# Tuning a helical minibinder against a DUF2262 protein

A loop phenylalanine is the landmark of this site on a DUF2262 domain-containing protein from Bacteroidota. Beside it lies a sheet that mixes aromatic rings, glycines and acidic side chains. The 89-residue minibinder lays helix 3 across this surface, with helix 2 at one edge. All structures and binding outcomes here are computer predictions rather than measurements.

Target sequence: MGIFDIFKKKPKFVDELFGELGYTKFKDSSKNFYDGQVNFQGNLIGINIDADENGPTNEQKEFFKKLNTDYNKIKENIILPFLKDELEDNIEDAGLNNFDNEFEFDGISIGRIENEKTKWSITYDSKPMRHYVSIDFEGMKPKYMTIDG

Starting binder: GPKEAVLRSLARLDALVAAVSPEFRAAELLGAIQAIERELPRYEALYRKVSNPSPEFKFIFAHRRLFFISYLESLRADLAIKEEEERRQ

Structure prediction before any mutation:
């Protein structure tokens, strides 16, 4: 299978912020989601948005924009302290002291907006760990880290 | 080559997703979930073998990986619903 098969046509939605998105439906319609690619911090990353057939909501788009605007504060005040606690004995081996160079952005998932209960996640590809590192949030509260891959 | 192996694994994942039917009973849906769960780590491992992937290839991989992870989460929610329905019948 060649590269052209990756671009085979599937149902598309065009969003003014996120561009072209795929949409996948499930029996539990609350689990329907859009998927695509978006620019975040100057990087093209994967994006998933939980939403109904009307597309990502204005609230979700504003949430993403605020994540992008506030990213350095979120990273320094929330993400890095959380990861250091989770990786305690492995901070140096994980590359946390050189985070910006050793952790590449991979993707962001955004749930439905529920104020301080909004579920979202950010995933990095960690070069020194050779794994994907995800942080699941409720609002600005990090809940748990997952290491994959 | 390593890039072709990633693309073949992607094609298998896409085929597994395409085979999922809303008419599946819980057992069939569970089987589909397990098949994707087996292939996704292989997809990730094969990507790790690609030396110096281009930015374009990185984006394709990351986008599809995120899709499959989210897809599995949603299928697991559907499985729970189908299991509950079958118990109540």

Each variant is compared with the baseline, meaning the best design so far.

## 1. F67E

Binder Phe67, on helix 3, rests against target Phe33 and Asp35. Following F67E, predicted binding is sharply reduced, and no reliable pose emerges. The mutation probably sacrifices aromatic packing while pushing a negative charge toward Asp35.

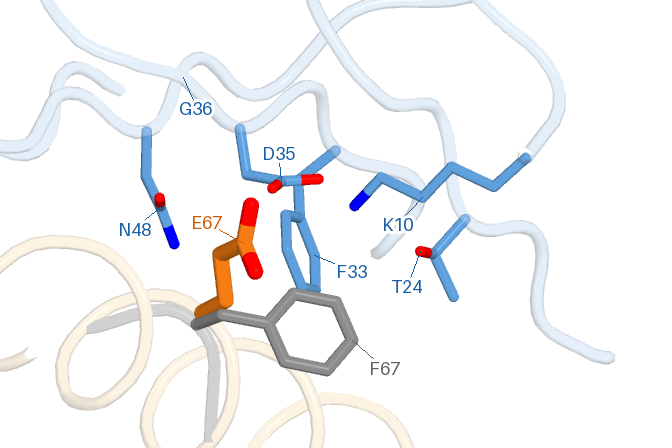
F67E overlaid on the baseline pose near target Phe33 and Asp35, with the old side chain gray, the new one orange and target residues blue. Here and below, any dashes link polar atoms that lie close in one sampled model; some don't hold up in repeat predictions, and the text doesn't count them.

## 2. R48F

Binder Arg48, on helix 2, forms a salt bridge with target Asp125, hydrogen-bonds to the Arg130 backbone and lies against Arg130 and Tyr132. The computed verdict on R48F is strongly detrimental. The binder cannot be placed with confidence, perhaps because a rigid, bulky ring fits this polar edge poorly.

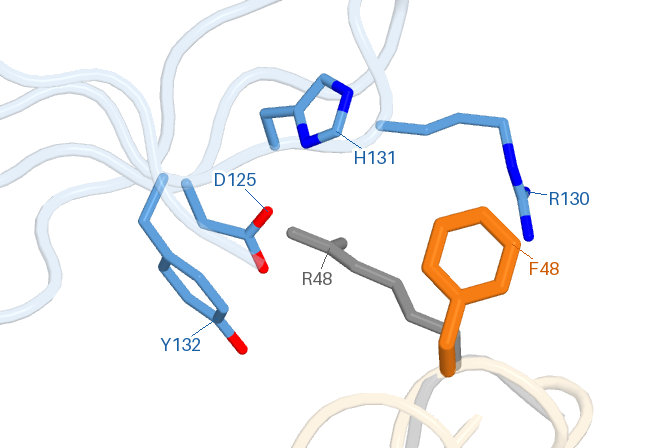
R48F overlaid on the baseline pose, with target Asp125, Arg130 and Tyr132.

## 3. I81N

Binder Ile81, late in helix 3, leans on target loop residues Lys27 and Asp28. I81N renders the binder far less potent in the prediction, with no dependable pose. Asparagine is short, polar and a poor helix former, so both packing and helix stability may suffer.

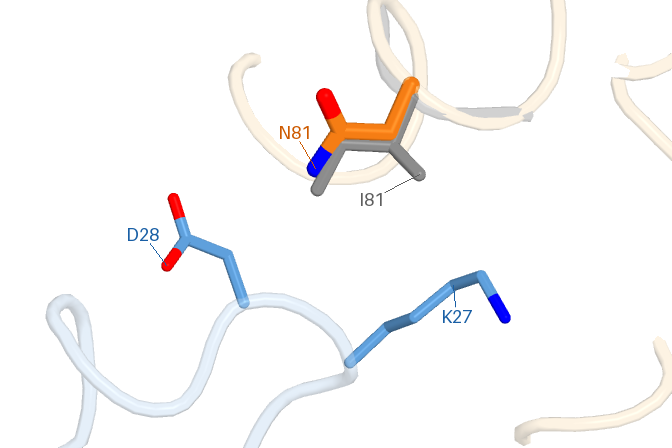
I81N overlaid on the baseline pose, with target Lys27 and Asp28.

## 4. I60F

Binder Ile60, on helix 3, only grazes target Gln37. Following I60F, modelled binding drops steeply. No convincing complex forms. The ring may crowd its surroundings, but so faint an original contact explains little.

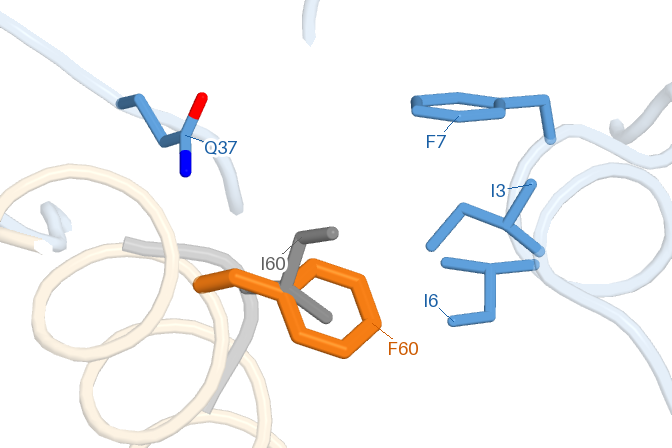
I60F overlaid on the baseline pose, with target Ile3, Phe7 and Gln37.

## 5. I81P

This mutation also replaces binder Ile81, next to target Lys27 and Asp28. The predicted verdict on I81P is severely detrimental. The pose is unresolved, plausibly because proline lacks a backbone amide hydrogen and distorts the helix facing the loop.

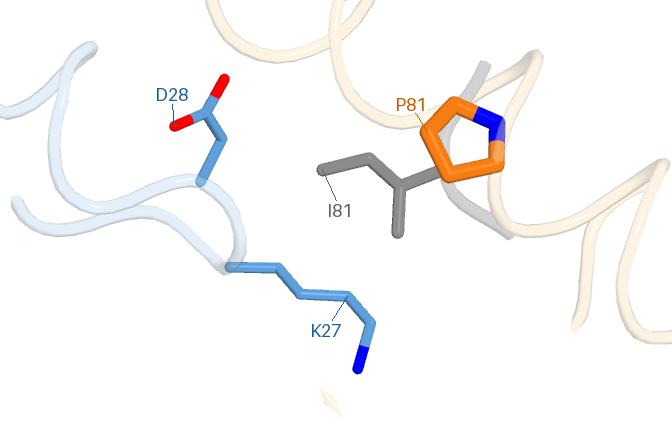
I81P overlaid on the baseline pose, with target Lys27 and Asp28.

## 6. E44D

Binder Glu44, on helix 2, just brushes target Gly149. E44D makes the expected binding much weaker, so the starting design remains the baseline. The pose shifts, and Asp44 holds no steady target contact. Aspartate's lower helix propensity could contribute, but the contacts do not account for the loss.

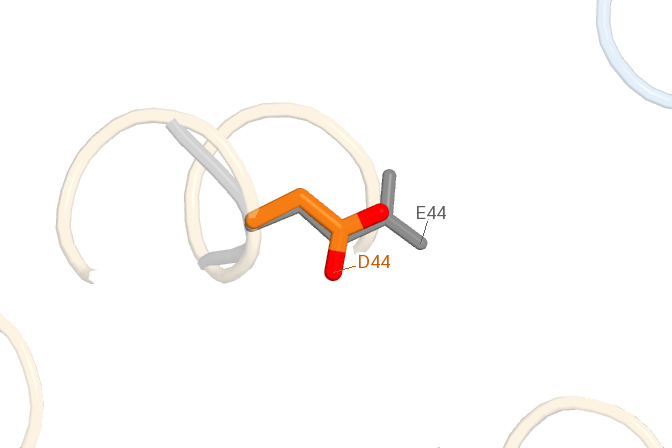
E44D with the old binder overlaid on the new pose, and no target residue near enough to draw.

## 7. S74G

Binder Ser74, on helix 3, touches target Phe26 and hydrogen-bonds to the Lys31 backbone. Following S74G, predicted binding is enhanced, and the mutation joins the baseline. Gly74 hardly contacts either residue, while binder Ala77 gains packing against target Asp28. Removing the side chain may let helix and loop settle together.

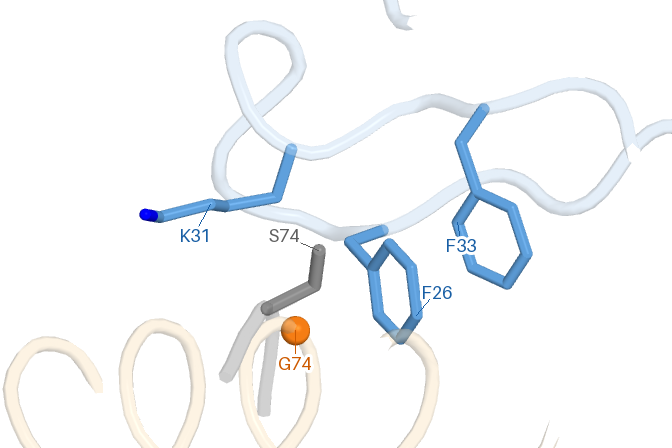
S74G with target Phe26, Lys31 and Phe33.

## 8. S70K

Binder Ser70, midway along helix 3, contacts target Phe33 and hydrogen-bonds to Asn48. The computed verdict on S70K is beneficial, so it is kept.

Lys70 lies along target Phe33 and Asn48 and forms a salt bridge with Asp50. Lysine likely suits this spot because its hydrocarbon stem packs while its charged tip reaches the acid. Elsewhere, binder Glu56 picks up target Phe4, while binder Glu44, Arg48 and Ala62 lose packing against target Tyr132, His131 and Asp106, respectively.

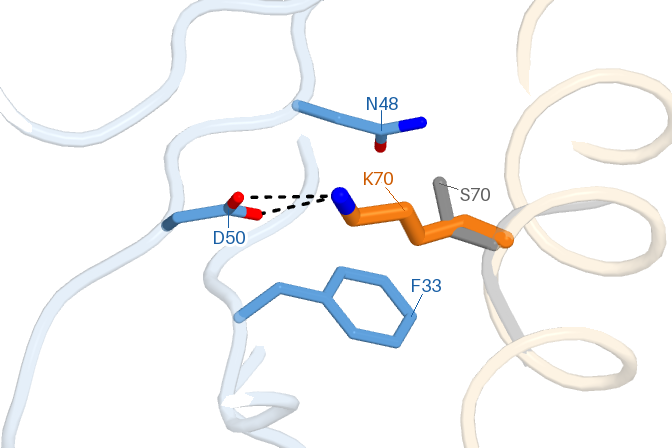
S70K with target Phe33, Asn48 and Asp50.

## 9. I60W and R65V

In this baseline, binder Ile60 sits against target Ile3 and Phe7. Binder Arg65, also on helix 3, pairs with target Asp106 and rests on Tyr132. Together, the mutations render the binder less potent in the prediction and are dropped. Trp60 contacts target Ile3 and Phe4, while Val65 has no lasting partner. The lost salt bridge is a plausible cause, though this trial cannot separate the two mutations.

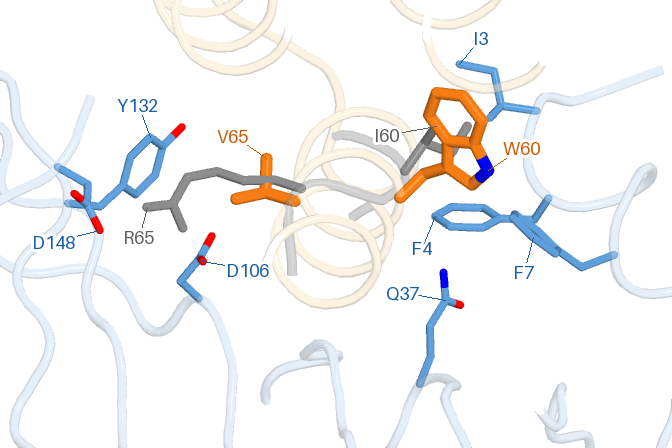
I60W and R65V with target Ile3, Phe4, Asp106 and Tyr132.

## 10. R65D

Here binder Arg65, the partner of target Asp106 and Tyr132, changes alone. Following R65D, modelled binding is reduced. Asp65 makes no stable contact, and binder Glu56 and Lys70 lose their packing against target Phe4 and Asn48, respectively. A short acid is probably a poor match for an acidic patch.

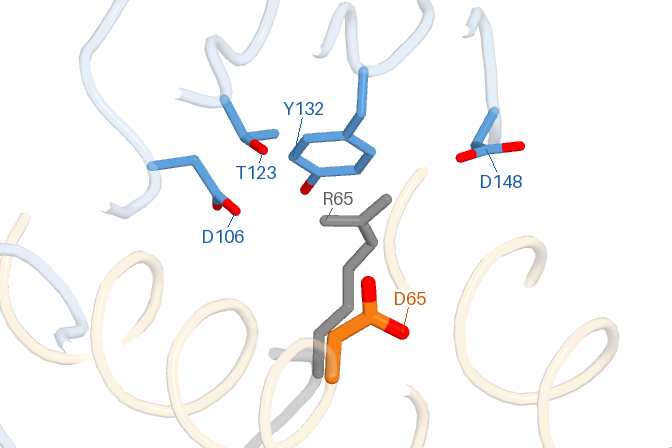
R65D with target Asp106, Tyr132 and Asp148.

## 11. H63K

Binder His63, on helix 3, touches target Phe7 and Gly36 and hydrogen-bonds to Asp35. The predicted verdict on H63K is inconsequential, and histidine stays. Lys63 keeps only the Gly36 contact, suggesting that the others are dispensable in this baseline.

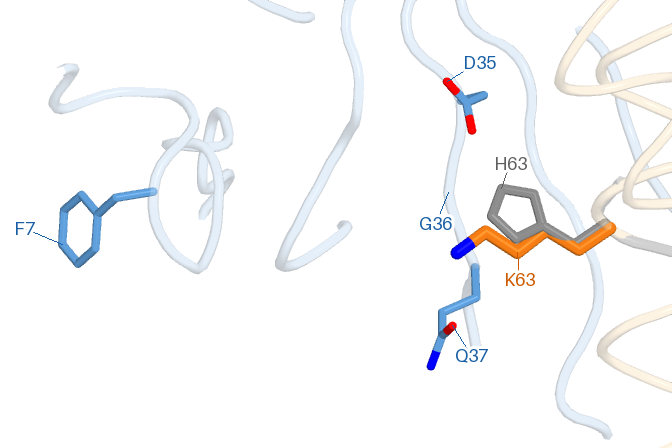
H63K with target Phe7, Asp35 and Gly36.

## 12. R65N

A neutral amide now replaces binder Arg65 opposite target Asp106 and Tyr132. R65N leaves the binder with weaker expected binding and is not kept. Asn65 scarcely reaches Tyr132, although binder Glu44 and Arg48 gain contacts with target Tyr132 and His131, respectively. Since a neutral residue also falls short, arginine's reach and positive charge seem to matter.

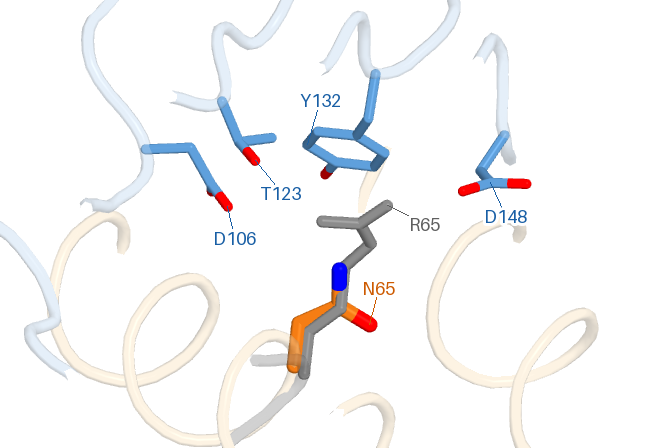
R65N with target Asp106, Tyr132 and Asp148.

## 13. E44V and F59A

Binder Glu44 skims target Tyr132 and Gly149, while binder Phe59, early in helix 3, covers target Gln37, Leu44 and Ile45. Following both mutations, predicted binding is enhanced, and the pair enters the baseline.

Val44 stays peripheral, and Ala59 retains only target Leu44. Binder Ala62 regains target Asp106, and binder His63 adds packing against target Asp35 and a hydrogen bond to the Gly36 backbone. Binder Phe61 loses target Tyr132. Less bulk at position 59 may let the helix seat better, but neither mutation is tested alone.

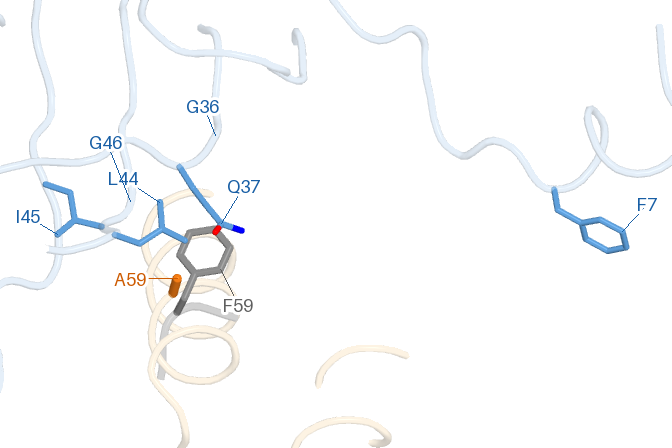
F59A with target Gln37, Leu44 and Ile45.

## 14. L66M

Binder Leu66, on helix 3, lies over target Gly46 and Gly107, and its backbone hydrogen-bonds to target Asn48. The computed verdict on L66M is neutral, so leucine remains. Met66 keeps those interactions and adds packing against target Ile47, Asn48 and Ile108. Leucine apparently covers this glycine patch well enough already.

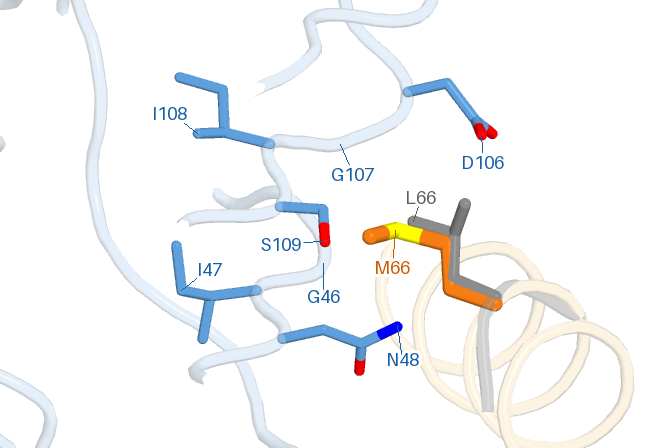
L66M with target Gly46, Asn48 and Gly107.

## 15. I81Q

Binder Ile81 still leans on target Lys27 and Asp28. I81Q renders the binder about equally potent in the prediction, and the baseline stands. Gln81 packs against Lys27 alone. Glutamine suits a helix better than asparagine or proline does, which may explain the contrast, although those were tried on an earlier baseline.

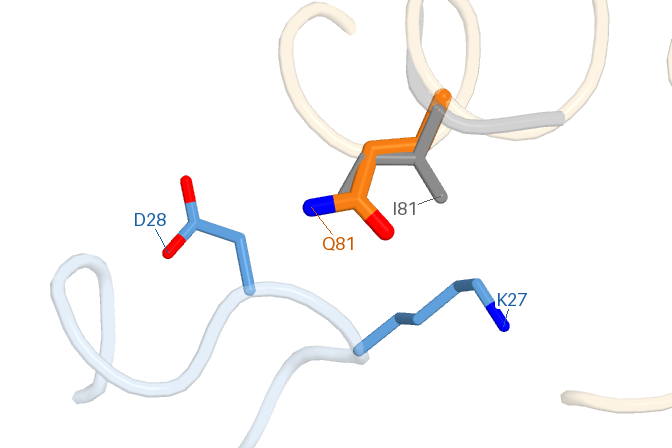
I81Q with target Lys27 and Asp28.

## 16. R48N

Binder Arg48 pairs with target Asp125 and contacts Arg130 and Tyr132. Following R48N, modelled binding is essentially unaltered, and arginine is retained. The new asparagine only grazes target Tyr132 and Gly149, while binder Phe61 recovers its Tyr132 packing. The salt bridge looks optional here, so the R48F result may reflect the ring itself or a less forgiving baseline.

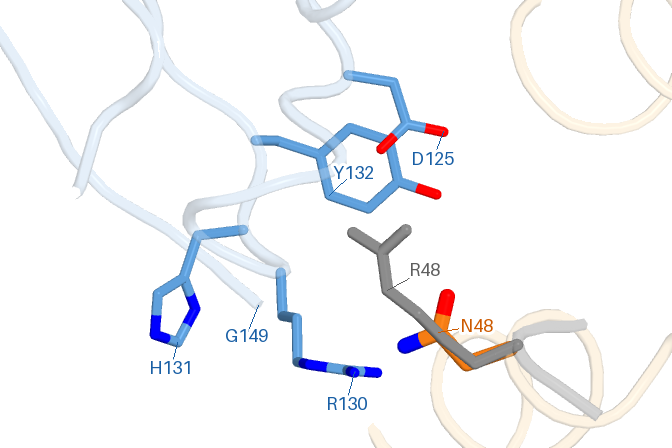
R48N with target Asp125, Tyr132 and Gly149.

## 17. A59S and L66H

Binder Ala59 touches target Leu44, and binder Leu66 covers target Gly46 and Gly107. The predicted verdict on the pair is inconsequential, and neither is adopted.

Ser59 keeps the packing and hydrogen-bonds to target Gln37 and the Leu44 backbone, while binder His63 loses its bond to Gln37. His66 retains the backbone bond to target Asn48, hydrogen-bonds to Asp106 and contacts Asp106, Gly107 and Thr123. The new bonds may merely repay the cost of stripping water from polar groups.

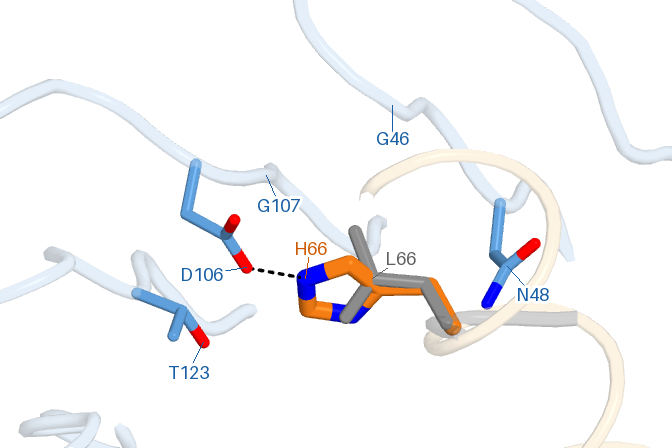
L66H with target Asp106, Gly107 and Thr123.

## What this target wants

The best design carries E44V, F59A, S70K and S74G. Its predicted binding is far better than that of the start, and its interface is modelled with confidence.

Final binder: GPKEAVLRSLARLDALVAAVSPEFRAAELLGAIQAIERELPRYVALYRKVSNPSPEFKAIFAHRRLFFIKYLEGLRADLAIKEEEERRQ

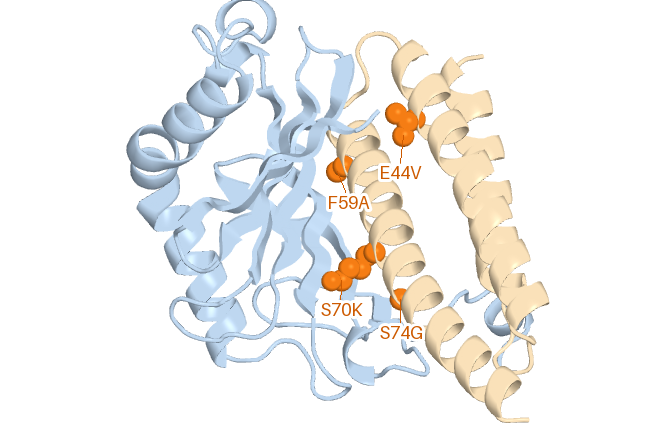
The final complex, with the target pale blue, the binder pale orange and side chains that differ from the start as orange spheres.

The predictions favor a helix that offers long, positive side chains to the target's acidic sheet: Arg65 for target Asp106 and Asp148, and Lys70 for target Asp50. They also favor keeping aromatic Phe67 against target Phe33. Binder Tyr71, Leu75 and Asp78 surround the landmark target Phe26, and binder Lys58, Arg64 and Glu85 add salt bridges, though none of these is varied.

Small residues are favored at binder position 74 and possibly 59, where alanine is tested only alongside Val44. Position 81 accepts isoleucine or glutamine, position 66 leucine or methionine, position 63 histidine or lysine, and position 48 arginine or asparagine. The predictions argue against glutamate at 67, short replacements for Arg65, aspartate at 44, phenylalanine at 48 or 60, and asparagine or proline at 81.